User: The target is riboflavin kinase from Candidatus Thermoplasmatota: MILEGVVVSGLGRGGHFLSIPHYRRLLSEITGFEPYPGTLNVLVGRDRALSAVLRGLRIPEAVVDGRTYGGAWLAPVEIVGNPEIPAWAILPDRSAHPDQLEIISDRNLRRALGLRDGDRILLRVKSI

The starting binder is a nanobody: EVQLVESGGGLVQAGGSLRLSCVASGIDISKIAMAWYRQPPGNERDWVATIAKTSELYADSVKGRFTVSRDNAKNTLYLQMNSLEPEDTATYYCWDTLNNIWGQGTLVTVSS

Where do they meet?

Expert: The site spans a helix, neighboring strands and a loop. The binder's CDR2 gathers around Glu29 on the target helix and also touches target Leu57 and Pro60. CDR3 reaches target Ile30 and Pro76, while the framework lies against target Arg55 through Arg58. Numbering is sequential along each chain, rather than by an antibody scheme. All structures and binding effects here are computed by a model, not measured.

User: What does I29V do in the binder's CDR1?

Expert: Predicted binding is essentially unchanged. Neither isoleucine nor the smaller valine makes a lasting target contact, and a contact between binder Leu57 and target Pro60 disappears at no evident cost. The starting sequence remains the best design so far.

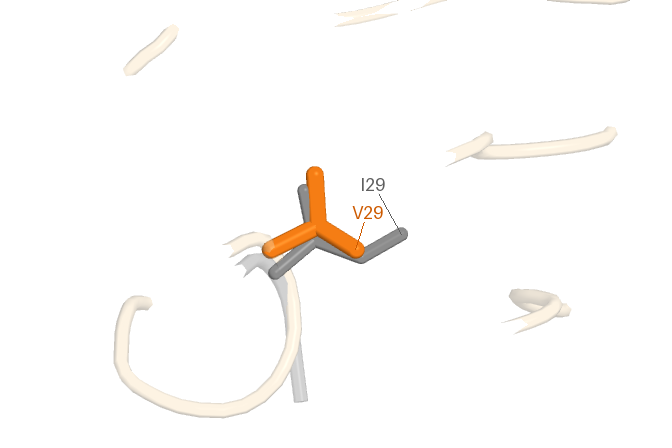
I29V is shown with the old side chain gray and the new one orange; target residues, blue in close-ups, are too distant to appear. In every panel, a dashed line is a polar contact in that particular model; the discussion ignores those that don't recur across predictions.

User: What about K53H in CDR2?

Expert: It greatly reduces predicted binding. Binder Lys53 rests against target Glu29 and hydrogen-bonds to it through the backbone. With histidine, the model finds no reliable placement for the binder, so the contacts cannot explain the loss.

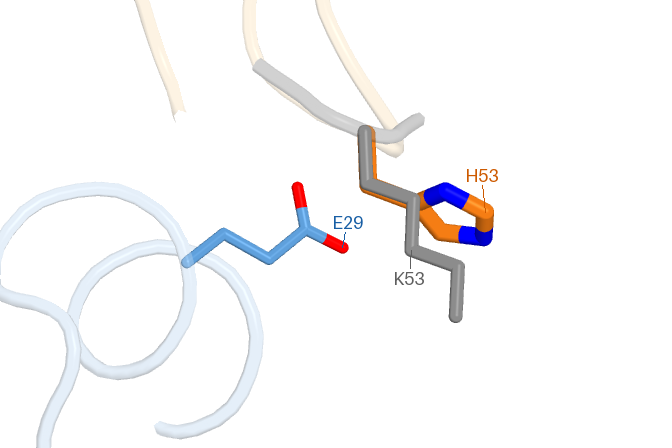
K53H is overlaid on the earlier pose, beside target Glu29.

User: And A33K together with A52N?

Expert: Predicted binding is sharply reduced. Binder Ala33 grazes target Glu29 and Ile30, and binder Ala52 sits against that glutamate. The mutant's placement is uncertain. Larger side chains may crowd the helix, but neither mutation can be blamed individually.

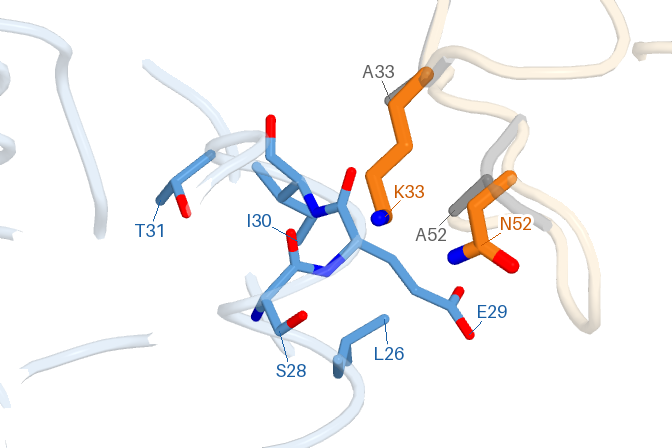
A33K and A52N are overlaid on the earlier pose, near target Leu26, Glu29 and Ile30.

User: How does S55F fare?

Expert: Predicted binding is improved. Binder Ser55 only brushes target Leu26 and Glu29, whereas phenylalanine packs against both and reaches Ile30. Its broad ring probably covers a nonpolar patch of the helix that serine leaves exposed. This becomes the best design so far.

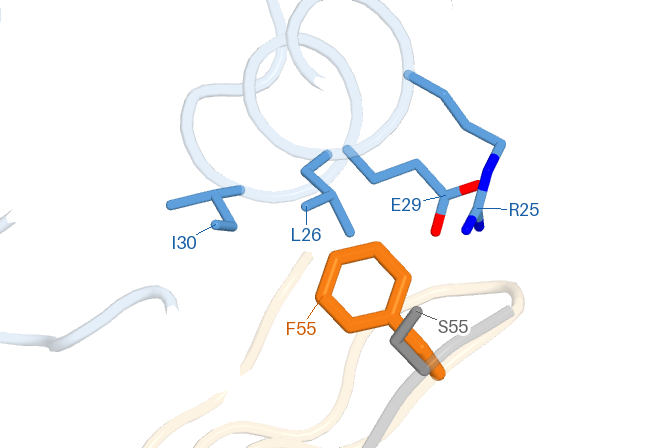
S55F is shown with target Arg25, Leu26, Glu29 and Ile30.

User: With Phe55 in place, what does N99G do?

Expert: It leaves predicted binding about the same. This CDR3 position has no persistent contact with the target as either asparagine or glycine, and the mutation is not kept.

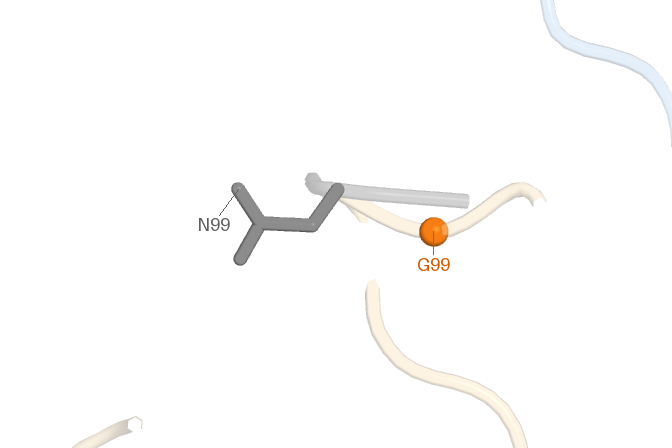
N99G is shown with the old binder overlaid on the new pose and no target residue nearby.

User: What happens with W95V?

Expert: Predicted binding is reduced. Binder Trp95 lies against target Pro76 and Ser127, while valine holds no steady contact. Aromatic rings fit well against proline, and valine is probably too short to bridge the gap. Tryptophan stays.

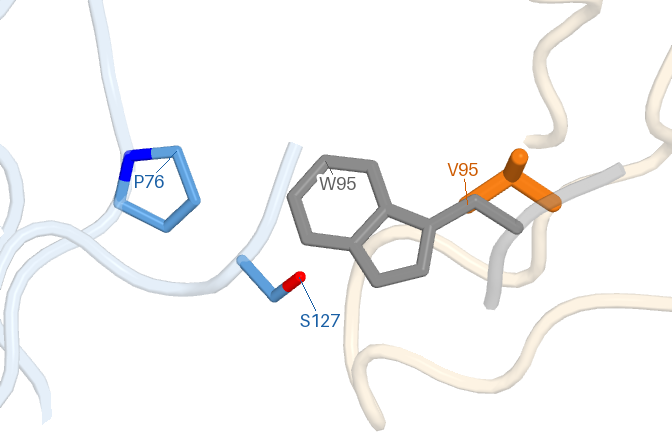
W95V is shown beside target Pro76 and Ser127.

User: What about combining A52R and T97Y?

Expert: The pair greatly reduces predicted binding. In the best design so far, binder Ala52 contacts target Glu29, and binder Thr97 lightly touches target Ile30 and Trp88. The mutant has no dependable pose. Both replacements are much bulkier, so crowding is plausible, though their effects cannot be separated.

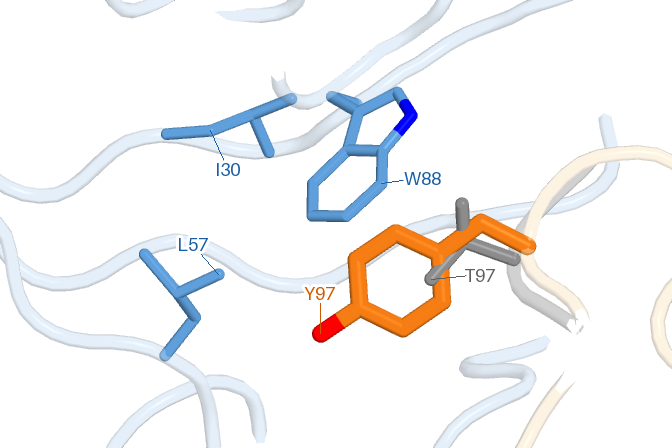
T97Y is overlaid on the earlier pose, with target Ile30, Leu57 and Trp88.

User: And N100Q?

Expert: This improves predicted binding. Binder Asn100 rests against target Lys126. Glutamine keeps that contact, adds a hydrogen bond to the lysine and touches target Pro76. Its extra methylene seems to give the amide the reach it needs. Gln100 joins Phe55 in the best design so far.

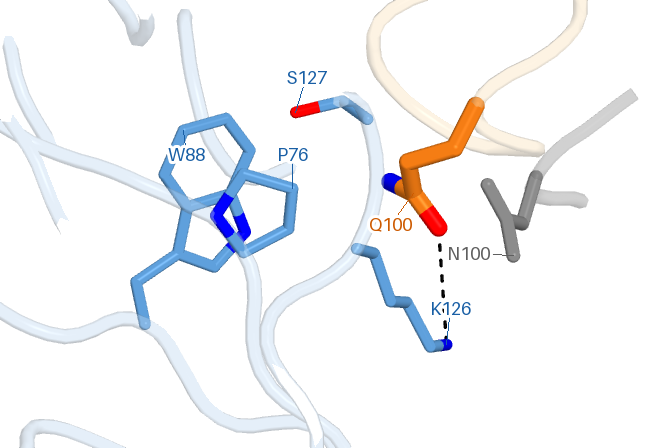
N100Q is shown with target Pro76, Trp88, Lys126 and Ser127.

User: What does F55L do?

Expert: Predicted binding is reduced. Leucine still meets target Leu26 and Glu29 but misses Ile30, and binder Leu57 loses target Ile59. Being hydrophobic is apparently not enough without the ring's reach.

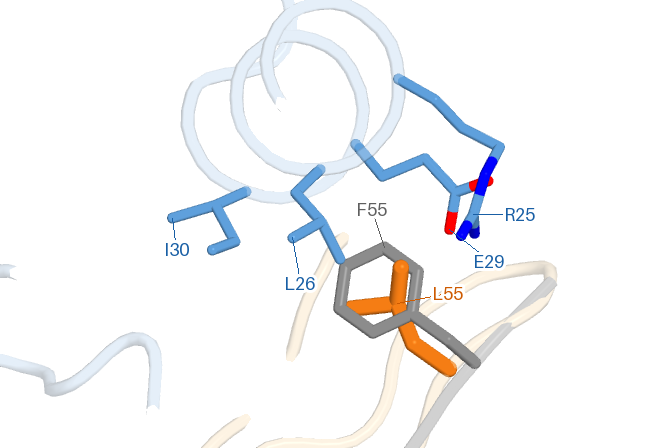
F55L is shown against target Arg25, Leu26, Glu29 and Ile30.

User: How about T50Y with T97Y?

Expert: Predicted binding is strongly reduced. Beforehand, binder Thr50 contacts target Leu57, and binder Thr97 hydrogen-bonds to the backbone of target Ile30. Afterward, the binder cannot be placed with confidence. Two tyrosines may overfill the space, but neither is tested alone.

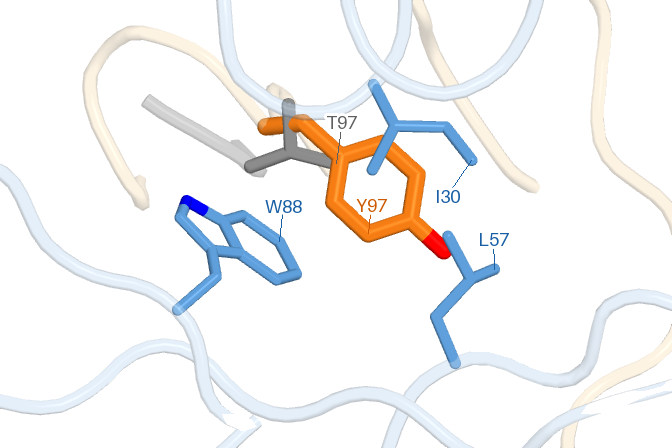
T97Y is shown with target Ile30, Leu57 and Trp88.

User: What follows from T54L?

Expert: It reduces predicted binding by a large margin. Binder Thr54 hydrogen-bonds through its side chain to target Arg25 and Glu29. Leucine retains the packing and backbone hydrogen bond with that glutamate, but has no hydroxyl to serve the charged pair, a likely cause of the loss. Binder Ala33 also loses target Ile30, and binder Leu57 loses target Ile59.

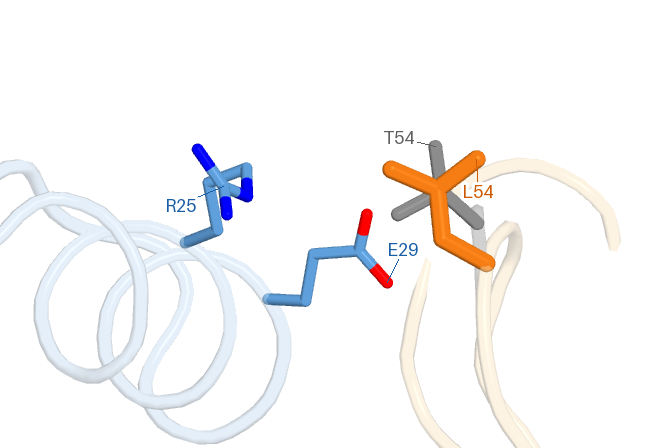
T54L is shown beside target Arg25 and Glu29.

User: And F55M?

Expert: Predicted binding is greatly reduced. Methionine keeps target Leu26 and picks up His22, but gives up Glu29 and Ile30. Binder Thr54 loses its hydrogen bond to target Arg25 and binder Leu57 loses target Ile59, although binder Lys53 gains packing against target Glu29. A flexible chain may brace CDR2 less well than a rigid ring.

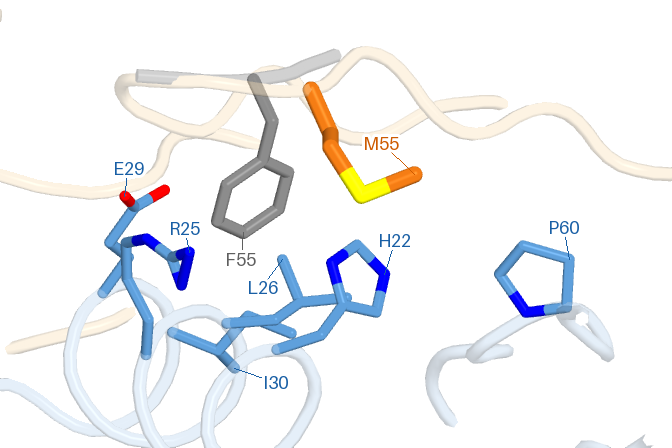
F55M is shown with target His22, Arg25, Leu26, Glu29, Ile30 and Pro60.

User: What does T97D do?

Expert: It sharply reduces predicted binding. Binder Thr97 donates a hydrogen bond to the backbone of target Ile30, and the aspartate design has no trustworthy pose. Charged aspartate cannot donate that bond, and is probably costly to bury near target Ile30, Leu57 and Trp88.

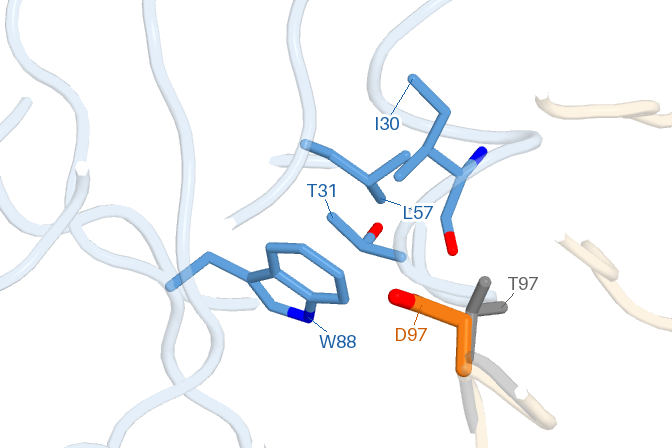
T97D is overlaid on the earlier pose, with target Ile30, Thr31, Leu57 and Trp88.

User: What about L57I in the binder?

Expert: Predicted binding is reduced. Binder Leu57 spans target Ile59 and Pro60, while isoleucine contacts only the proline. The two side chains are the same size, so the position of the branch appears to matter.

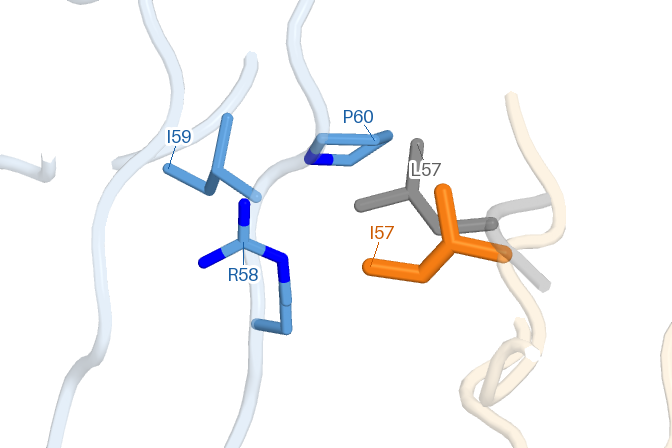
L57I is shown beside target Arg58, Ile59 and Pro60.

User: How do F55T and L98N fare together?

Expert: They reduce predicted binding. Binder Thr55 keeps target Leu26 but loses Glu29 and Ile30. Binder Leu98 grazes target Thr31, and asparagine only skims target Glu29 through Gly32. Elsewhere, binder Trp47 and Lys53 gain contacts, while binder Leu57 and Trp95 lose some. Lost helix packing may contribute, but this pair does not isolate it.

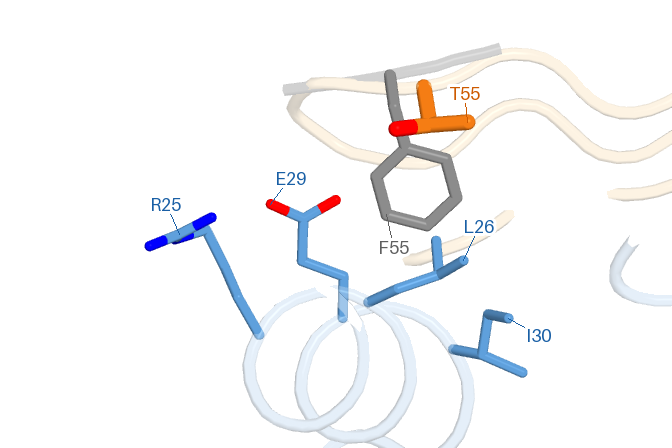
F55T is shown with target Arg25, Leu26, Glu29 and Ile30.

User: And T97I with L98H?

Expert: Predicted binding is improved. Binder Ile97 trades threonine's hydrogen bond for packing against target Ile30, Leu57 and Trp88. Where leucine just brushes target Thr31, binder His98 hydrogen-bonds to the backbone of target Glu29, Ile30 and Gly32, and rests on that glycine.

Filling a nonpolar hollow and bonding to exposed backbone at the helix's end could both help, so neither mutation gets sole credit. The gain comes despite losing binder Glu44's salt bridge to target Arg55, binder Trp95's contact with target Trp88, and binder Gln100's hydrogen bond to target Lys126. Both mutations enter the best design so far.

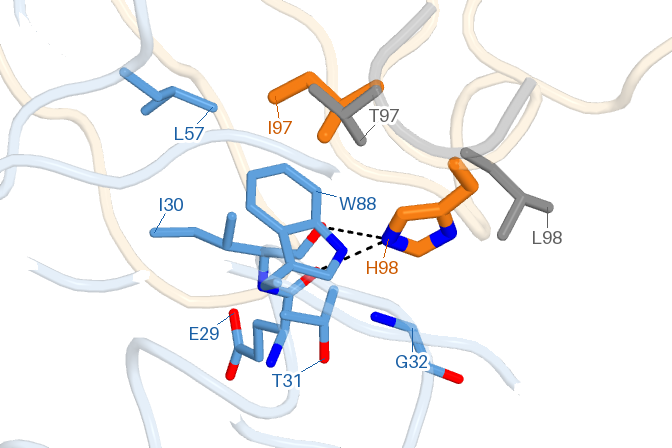
T97I and L98H are shown with target Glu29 through Gly32, Leu57 and Trp88.

User: On that background, what does F55T do alone?

Expert: Predicted binding is reduced. Threonine keeps target Leu26 and hydrogen-bonds to Glu29, but lacks the ring's packing against Glu29 and Ile30. The new bond apparently cannot compensate, even with binder Glu44's salt bridge to target Arg55 restored.

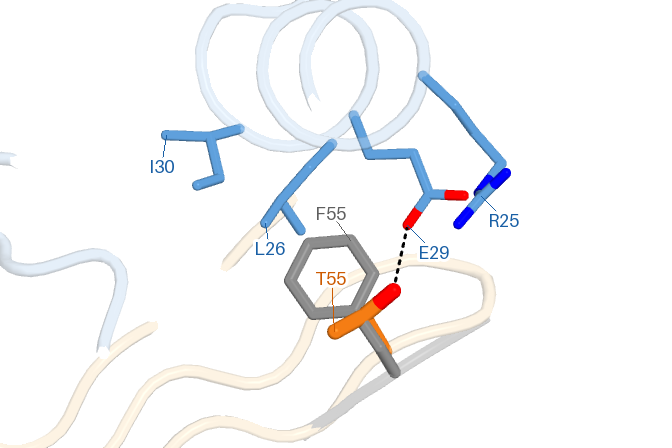
F55T is shown beside target Arg25, Leu26, Glu29 and Ile30.

User: What about T54V?

Expert: It reduces predicted binding. Valine loses threonine's hydrogen bonds to target Arg25 and Glu29 and scarcely touches the glutamate. Because the shapes are so similar, this points to the hydroxyl, as T54L does. Binder Leu57 also loses target Ile59, while binder Glu44 regains its salt bridge.

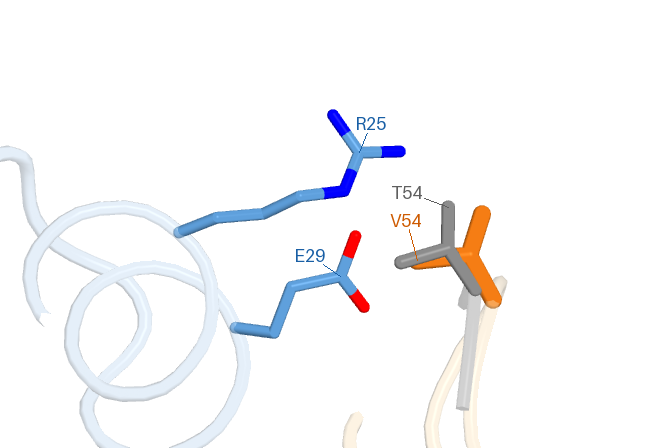
T54V is shown with target Arg25 and Glu29.

User: And F55K?

Expert: Predicted binding is reduced. Lysine retains only target Leu26 among the ring's partners, forming no salt bridge with nearby Glu29. Binder Thr54 loses its bond to target Arg25, though binder Glu44's salt bridge returns. This patch seems to favor nonpolar coverage over a complementary charge.

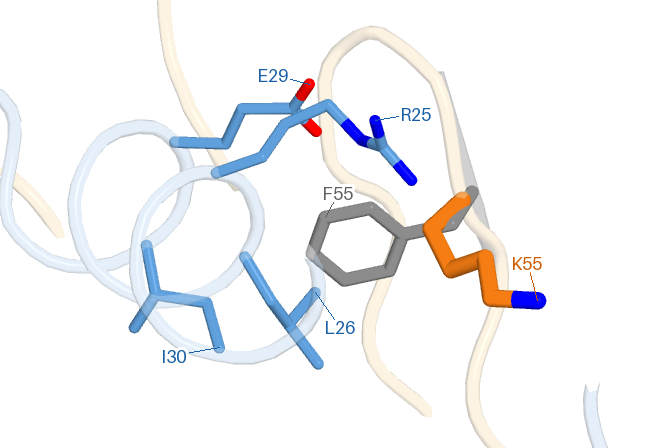
F55K is shown against target Arg25, Leu26, Glu29 and Ile30.

User: Which design is best overall?

Expert: The one carrying S55F, T97I, L98H and N100Q. Its predicted binding is greatly improved over the start, and its interface is modelled with confidence.

Its sequence is: EVQLVESGGGLVQAGGSLRLSCVASGIDISKIAMAWYRQPPGNERDWVATIAKTFELYADSVKGRFTVSRDNAKNTLYLQMNSLEPEDTATYYCWDIHNQIWGQGTLVTVSS

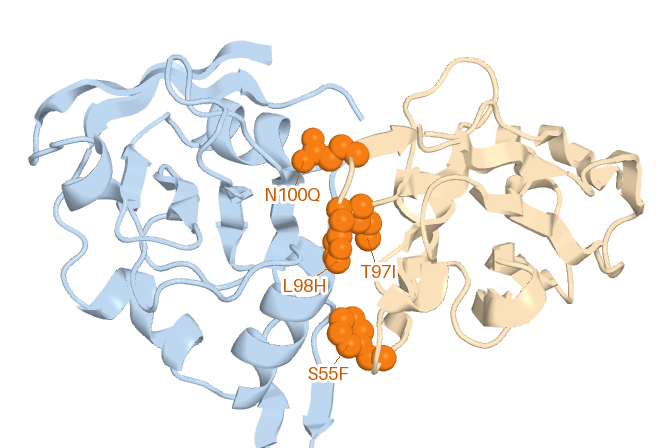
The final complex shows the target in pale blue and the binder in pale orange, with side chains that differ from the start as orange spheres.

User: What does this target want from a binder?

Expert: The predictions favor a close fit around the target helix. At binder position 55 they prefer phenylalanine, the only residue tried there that reaches target Ile30. At 54 they prefer threonine, whose hydroxyl bonds to target Arg25 and Glu29. Binder Ile97 and His98 are favored as a pair, supplying nonpolar packing and hydrogen bonds to the target backbone.

Around that core, they favor binder Leu57 against target Ile59 and Pro60, with the large ring of binder Trp95 and the longer amide of binder Gln100 by target Pro76. The framework adds Trp47's packing and Asp46's salt bridge to target Arg55, though neither is tested by mutation.

The predictions argue against replacing the binder's rings at 55 and 95, removing the hydroxyl at 54, moving the branch at 57, or placing histidine at 53 or aspartate at 97. Larger residues at 33, 50 and 52 and tyrosine at 97 also look unfavorable, although that evidence comes only from paired mutations.